The target was Replication factor A protein 3 from Pezizomycotina.

Target sequence: MADQTPRINAPLLEQFTHQTVRILGKVTQLRGEQATIDASGNINLHLNRDSHLTLNNAVEVIGKVNQDLSVRVLSSTDFGSNIDFTAADAVVDVTHRYKEIFYGED

Starting nanobody binder, numbered sequentially along the chain: QVQLQESGGGLVQAGGSLRLSCAASGSTSSPLIMGWYRQAPGKEREFVAAILIFGIANYADSVKGRFTISRDNAKNTVYLQMNSLKPEDTAVYYCAVVVLEGEPTLYWGQGTQVTVSS

Backbone model:
């Protein structure tokens, strides 16, 4: 089976509490073990020692959504500074709408 | 008005390789998702691989490690490199794309036959 970790953005956080998710967002703040990304809204991240985020770059995080809607980061991948976030939001929508096309479900 | 042109199918020996291509024309933007799907006689169509506009790919477990999906956004073309082919890979392979045209819209290709002989 294909990887089925859901891709979400900020408006979907409440629906995915206690679940592991993938989020592509722009790093807007970095302070110690905490960061903020913008993925159609601000998302607070709790980083780990292996997390290497770059201010103003896009990053894809895999993490667990806490009850307070922050995300505990499990892994991160830098996507640089050349991401079209209008397309990123559309991808969130279409991967949930057309699960059979990207995830192979159904 | 998006049109899909598949190519690269054919007859190949087990252990061999083929490269499928699918060009999407008539679109003003790069497809959000491009993918490959296959249907063997008497079976349901199954997912093979798909790739997002950002280059993030997903594969069926049965092809992982043997097949590689890639895309050229300048040409709106998706490719499937199929290595170490097995007779069970024999199927009609379909291209599909999701394009943002106001609303997300799904288009399917006509299919190209892949036959792997033992």
């Amino acid at each position: 089976m294909a990887d089925q970790t859901p891709r979400i953005n900020a408006p979907l956080l409440e629906q995915f509490t206690h679940q592991t998710v993938r989020i592509l967002g722009k790093v807007t703040q970095l302070r110690g073990e905490q960061a903020t990304i913008d993925a159609s809204g601000n998302i607070n991240l709790h980083l780990n020692r292996d997390s290497h985020l770059t201010l103003n770059n896009a990053v894809e995080v895999i993490g667990k959504v806490n009850q307070d809607l922050s995300v505990r980061v499990l892994s991160s991948t830098d996507f640089g500074s050349n991401i079209d976030f209008t397309a990123a939001d559309a991808v969130v929508d279409v991967t949930h709408r057309y699960k059979e096309i990207f995830y192979g479900e159904d | 008005q998006v049109q899909l042109q598949e190519s690269g199918g054919g007859l190949v020996q087990a252990g061999g390789s083929l490269r499928l291509s699918c060009a999407a024309s008539g679109s003003t933007s790069s497809p959000l998702i491009m993918g490959w799907y296959r249907q063997a006689p008497g079976k349901e169509r199954e997912f093979v691989a798909a790739i997002l506009i950002f280059g993030i790919a997903n594969y069926a477990d049965s092809v992982k490690g043997r097949f590689t999906i890639s895309r050229d956004n300048a040409k709106n073309t998706v490719y499937l490199q199929m290595n170490s082919l097995k007779p069970e890979d024999t199927a009609v392979y379909y291209c599909a794309v999701v394009v943002l045209e106001g609303e997300p819209t799904l288009y399917w290709g006509q299919g190209t036959q892949v036959t792997v002989s033992s």

All structures and binding effects described here were predicted by computation, and none was measured experimentally.

## Candidate 1: S29V+I33R

In the binder's CDR1, S29 made no stable target contact, while I33 lay against target V94, I101 and F102. The predicted outcome of S29V+I33R for target engagement was a loss, and the starting design remained the current lead. The binder shifted, R33 retained only F102, and binder Y37 lost its hydrogen bond to the target I101 backbone. A charged side chain probably suited this hydrophobic patch poorly.

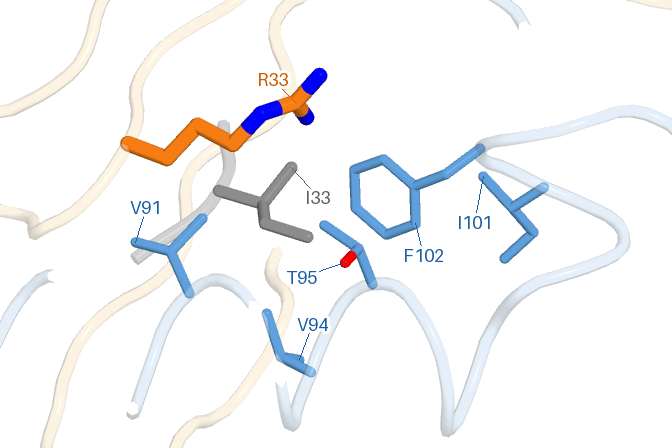
Binder mutation I33R, with the old side chain in gray, the new one in orange, and target residues including V94, I101 and F102 in blue. These views use one predicted model apiece and draw its polar contacts as dashes; the discussion ignores those that don't recur across predictions.

## Candidate 2: S30T+L52N

Binder S30 had no persistent contact, whereas L52 in CDR2 touched target R7, V91 and F102. The S30T+L52N variant was predicted to bind far worse than the current lead. No reliable binding mode emerged, although polar asparagine may have been a poor substitute for leucine beside two nonpolar target side chains.

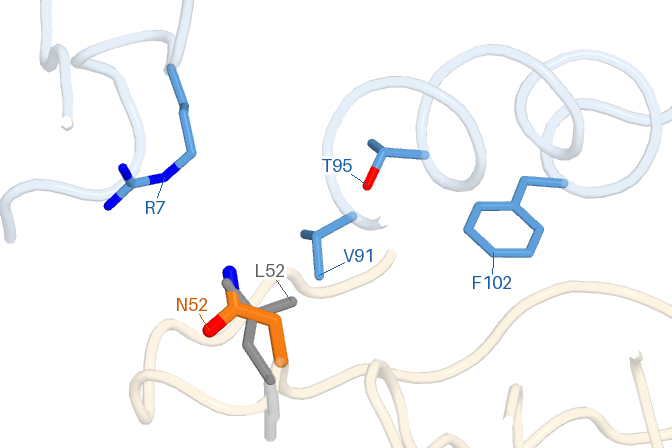
L52N with target R7, V91, T95 and F102.

## Candidate 3: I56R+P104A

Binder I56 in CDR2 contacted target F79, and P104 in CDR3 contacted target V94 and R97. I56R+P104A made for an essentially unchanged binder in the prediction and was not kept. R56 still met F79 and added a salt bridge to target E60 and a hydrogen bond to target T77, but approached the positive charge of target R22. A104 only grazed the surface, so gains and losses may have cancelled.

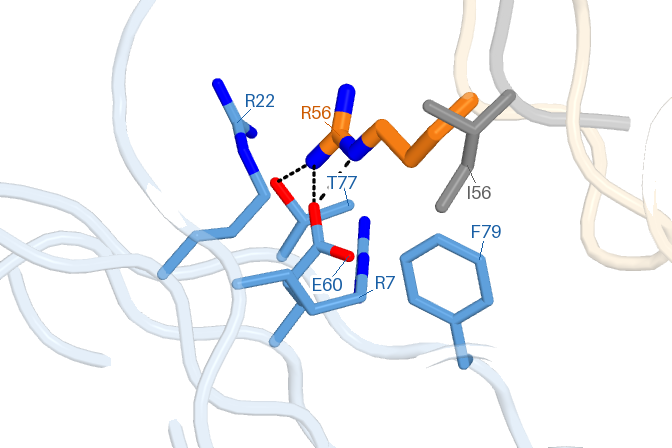
I56R with target R22, E60, T77 and F79.

## Candidate 4: S30T+P104R

Binder S30 lacked a stable contact, and P104 rested on target V94 and R97. For S30T+P104R, the predicted affinity improved, and this variant became the current lead. T30 remained unengaged. R104 lay along target A90 and V94, formed a salt bridge with D93 and hydrogen-bonded through its backbone to Y98, though it sat near the like-charged R97. These contacts suggested a role for R104, but the two mutations were not separated.

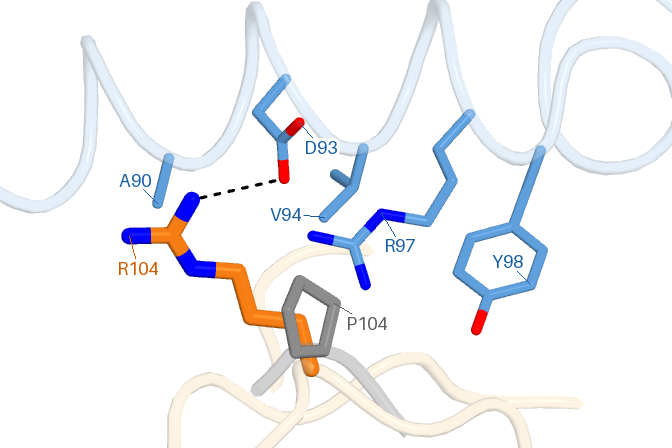
P104R with target A90, D93, V94, R97 and Y98.

## Candidate 5: F54M+V98L

Binder F54 in CDR2 sat among target L24, I83, A87 and A88, and V98 in CDR3 met target V94 and Y98. The F54M+V98L variant was expected to bind far less tightly than the current lead. L98 kept both partners, but M54 reached only target A88 and V91, and binder N58 lost a hydrogen bond to the target D3 backbone. Methionine possibly covered the hydrophobic patch less well than the ring.

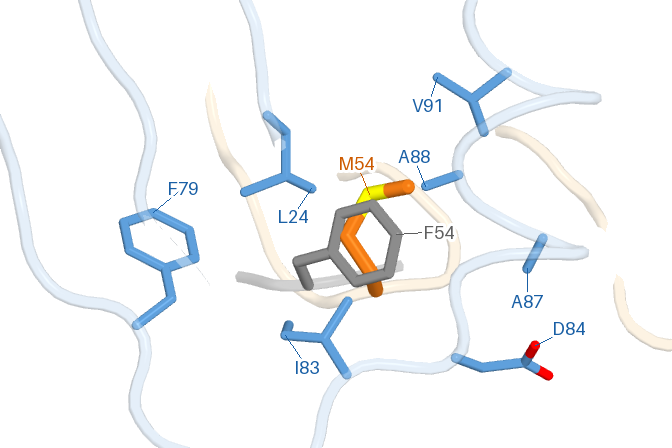
F54M with target L24, I83, A87, A88 and V91.

## Candidate 6: L32A+I53N

Binder L32 in CDR1 covered A90, V91 and V94 on a target helix, and I53 in CDR2 touched target A87. With L32A+I53N, modelled association was strongly disfavored relative to the current lead. The binder could not be placed with confidence. Shortening one side chain and making the other polar plausibly removed nonpolar surface that matched the helix.

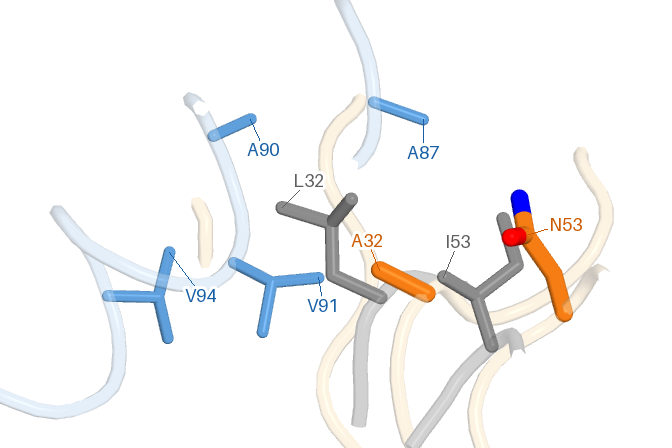
L32A+I53N with target A87, A90, V91 and V94.

## Candidate 7: I33V+I53V

In the current lead, I33 contacted target V94 and I101, and I53 contacted target A87. The computed outcome of I33V+I53V for engagement was a large loss. V33 kept both partners, V53 merely brushed target V91, and binder L32 lost target V94. Each mutation removed only one carbon, which may have loosened the fit, but the contacts did not fully explain so large an effect.

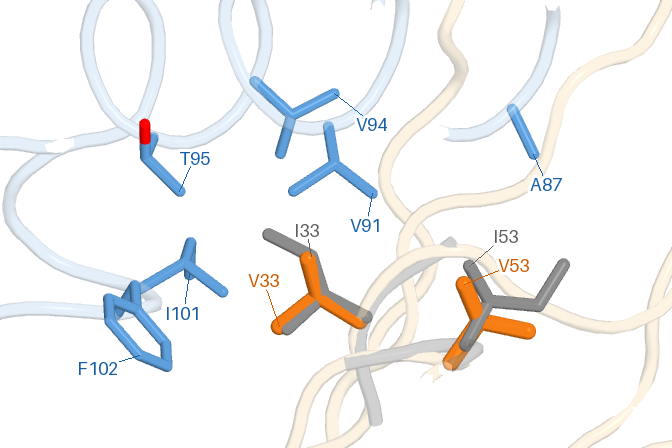
I33V+I53V with target A87, V91, V94 and I101.

## Candidate 8: I33N+F54P

Binder I33 met target V94 and I101, while F54 met target L24, I83, A87 and A88. For I33N+F54P, the interface was predicted to bind far worse. No dependable complex was obtained. Asparagine probably mismatched its nonpolar surroundings, while proline removed the aromatic ring and may have distorted CDR2.

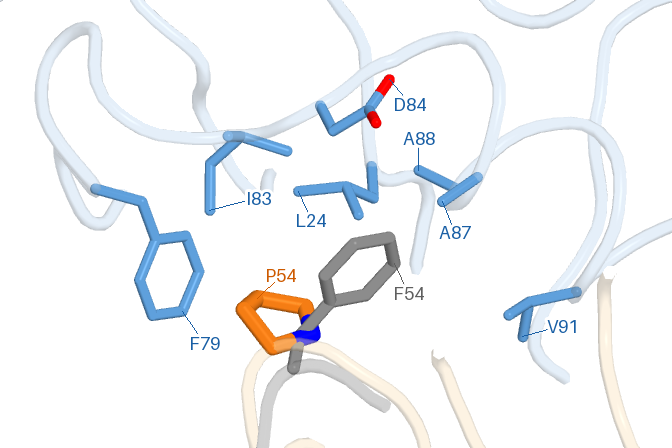
F54P with target L24, I83, A87 and A88.

## Candidate 9: Y59D+V99I

Binder Y59 in CDR2 skimmed target M1, A2 and D3, and V99 in CDR3 had no stable contact. Y59D+V99I made for a better predicted binder, and both mutations were carried forward. D59 only grazed M1 and A2, and I99 remained unengaged. Binder T105 gained packing and a hydrogen bond with target Y98, while binder R104 lost both its salt bridge to target D93 and its proximity to target R97. The benefit may have come indirectly, through an adjustment of CDR3.

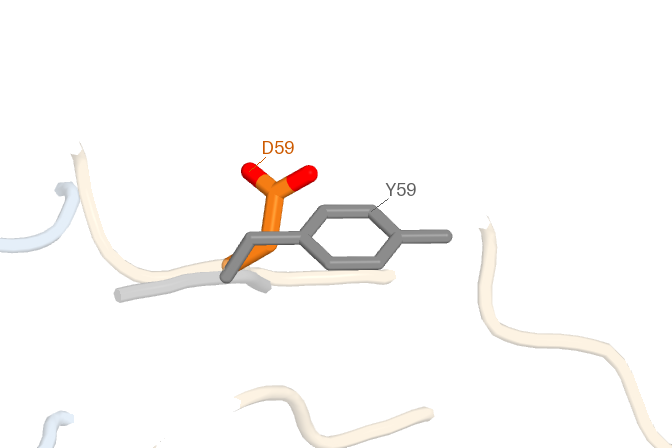
Y59D, with no target residue near enough to be drawn.

## Candidate 10: L32I+I56L

Binder L32 contacted target A90, V91 and V94, and I56 now contacted target R7 and F79. For L32I+I56L, the computed affinity declined sharply. I32 kept all three partners, but L56 lost F79 and made only marginal contacts. Binder D61 also lost its backbone hydrogen bond with target M1. Since both mutations preserved size and hydrophobicity, side-chain branching probably mattered at one or both sites.

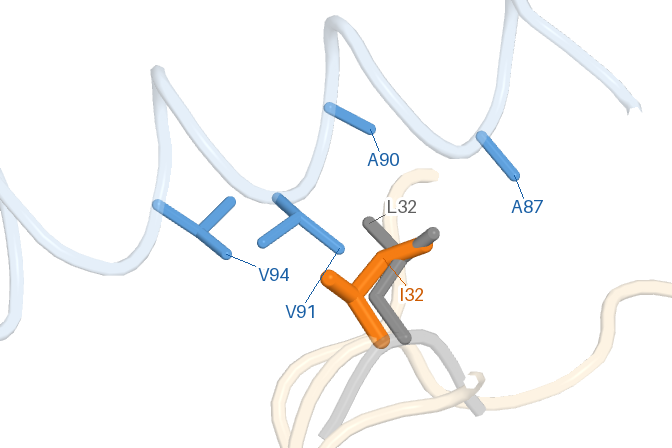
L32I with target A87, A90, V91 and V94.

## Candidate 11: F54P+D59Y

Binder F54 occupied the patch formed by target L24, I83, A87 and A88, while D59 lightly touched target M1 and A2. The F54P+D59Y variant was predicted to bind much less tightly than the current lead. Its placement was uncertain, as with the earlier F54P variant. Tyrosine at 59 had been accommodated before, making proline the likelier cause.

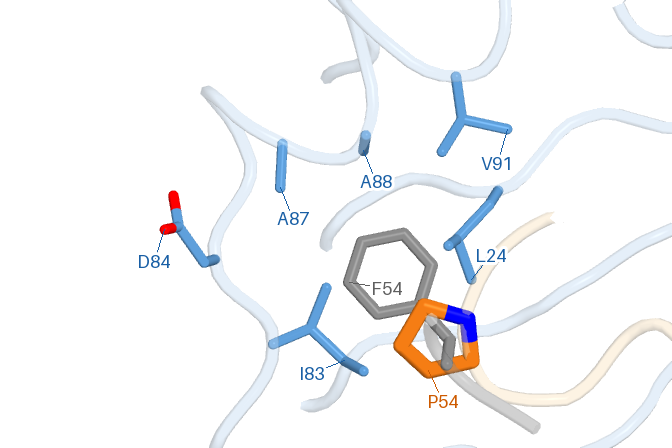
F54P, with the variant superimposed on the earlier design's pose, beside target L24, I83, A87 and A88.

## Candidate 12: L32W+L100Q

Binder L32 lay on target A90, V91 and V94, and L100 in CDR3 brushed target A90, V94 and R97. For the binder carrying L32W+L100Q, predicted association was heavily disfavored relative to the current lead. No trustworthy contacts could be assigned. Tryptophan may have fitted the helix face poorly, although the added polarity of glutamine could also have contributed.

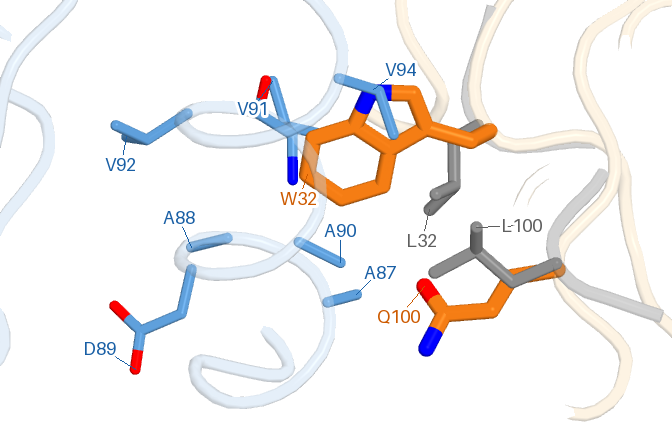
L32W+L100Q, with the variant superimposed on the earlier design's pose, beside target A87, A90, V91 and V94.

## Candidate 13: F54W+L100E

Binder F54 contacted target L24, I83, A87 and A88, while L100 grazed target A90, V94 and R97. The modelled outcome of F54W+L100E for engagement was a loss. W54 kept most of the patch, added target V91 and hydrogen-bonded to the target D84 backbone, while E100 scarcely reached A90. Binder R104 regained its salt bridge, but binder L32, I56 and D61 each lost packing. The larger ring may have been accommodated at their expense.

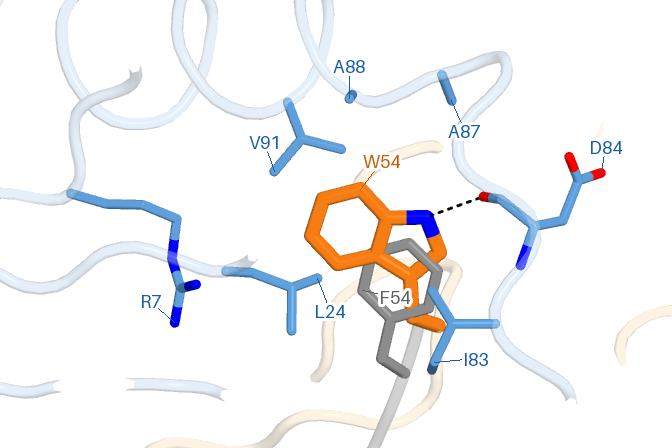
F54W with target L24, I83, D84, A88 and V91.

## Candidate 14: V98T+L100I

Binder V98 rested against target V94 and Y98, and L100 lightly touched target A90, V94 and R97. The V98T+L100I variant was computed to bind far worse. T98 made only slight contact with the same two partners, and I100 only skimmed A90. Threonine resembles valine in shape, so its hydroxyl may have been unfavorable at this nonpolar site, though its effect was not isolated.

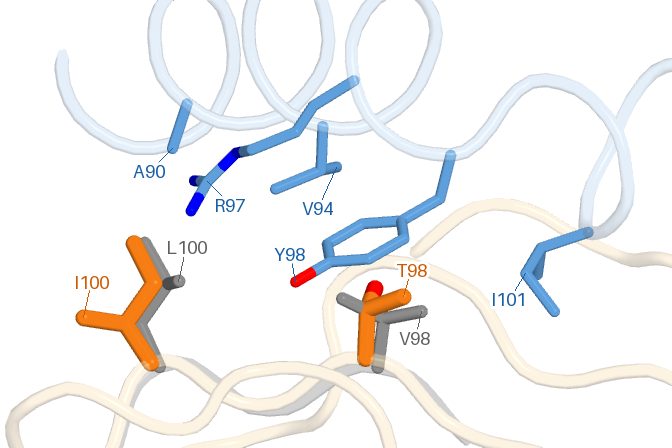
V98T+L100I with target A90, V94, R97, Y98 and I101.

## Candidate 15: D59F+T105H

Binder D59 grazed target M1 and A2, and T105 in CDR3 lay against target Y98 and hydrogen-bonded to it. D59F+T105H made for a better binder in the prediction and became the current lead. F59 remained peripheral, H105 preserved both interactions with Y98, and binder V98 gained target I101. The histidine ring may have complemented tyrosine better, but these small changes did not establish which mutation helped.

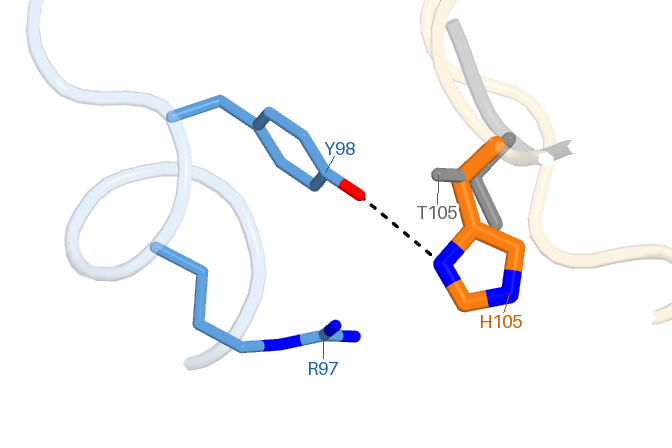
T105H with target R97 and Y98.

## Candidate 16: A50W+V98W

Binder A50 in CDR2 touched target F102, and V98 touched target V94, Y98 and I101. For A50W+V98W, the predicted affinity declined steeply. Both tryptophans kept those partners and W98 also reached F102, but the binder shifted. Its L32 lost target V94, and its I33 lost target V94 and I101. The added bulk probably pushed CDR1 away from these residues.

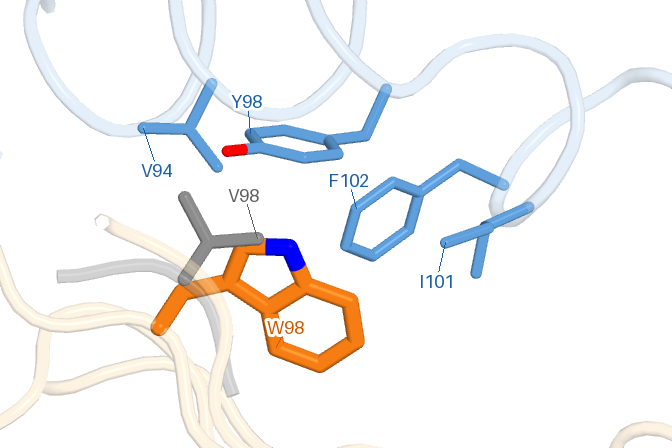
V98W with target V94, Y98, I101 and F102.

## Candidate 17: L32W+L106M

Binder L32 contacted target A90, V91 and V94, and L106 in CDR3 contacted target Y98 and I101. The L32W+L106M variant was expected to bind far less tightly than the current lead. W32 lost V91 and M106 lost Y98. Some contacts formed elsewhere, but binder F47, L52 and F54 lost target A2, R7 and L24, respectively. Together with candidate 12, this suggested that tryptophan was too bulky at position 32.

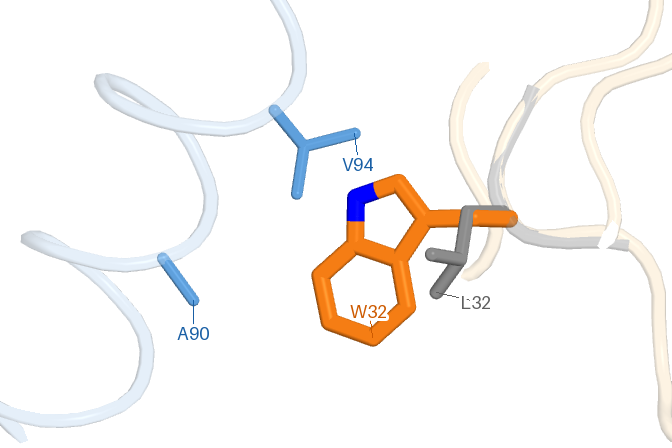
L32W, with the old binder superimposed on the new pose, beside target A90 and V94.

## Final design and target preferences

The best design was candidate 15, which carried S30T+Y59F+V99I+P104R+T105H relative to the start. It was predicted to bind far better than the starting nanobody, with a confidently modelled interface.

Final sequence: QVQLQESGGGLVQAGGSLRLSCAASGSTSTPLIMGWYRQAPGKEREFVAAILIFGIANFADSVKGRFTISRDNAKNTVYLQMNSLKPEDTAVYYCAVVILEGERHLYWGQGTQVTVSS

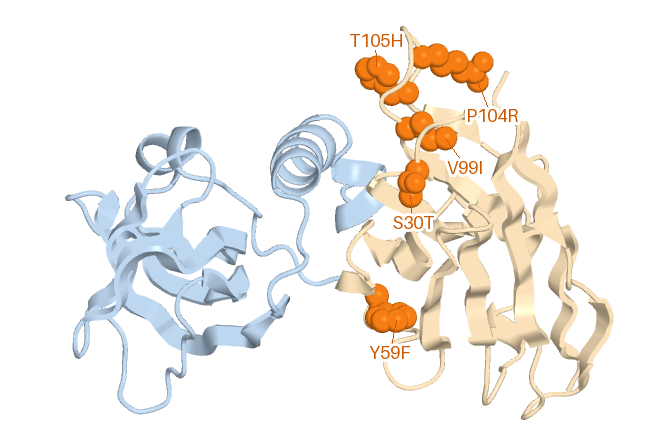
The whole final complex, with the target in pale blue, the binder in pale orange and side chains differing from the start as orange spheres.

The predictions favored preserving a closely fitted hydrophobic interface. Aliphatic L32, I33, L52 and V98 of the binder covered the target's helical surface from A90 to F102. Phenylalanine at binder position 54 suited the patch around target L24 and I83, and the small binder A50 sat against target F102. Binder Y37, L106 and W108 surrounded target I101, while binder F47 met target F102, and binder N58 and D61 hydrogen-bonded to the target backbone.

The favored mutations lay around this core. Histidine at binder position 105 offered both a ring and a hydrogen bond to target Y98, and position 59 accepted very different side chains. Binder R104 was retained but was not among the final stable contacts, so its salt bridge appeared dispensable. Binder position 56 fared best with isoleucine or arginine, both of which reached target F79.

The predictions disfavored variants that put charge, polarity, proline or tryptophan into the core, and even some with conservative changes in length or branching. Because mutations were made in pairs, these preferences at individual positions remained inferences.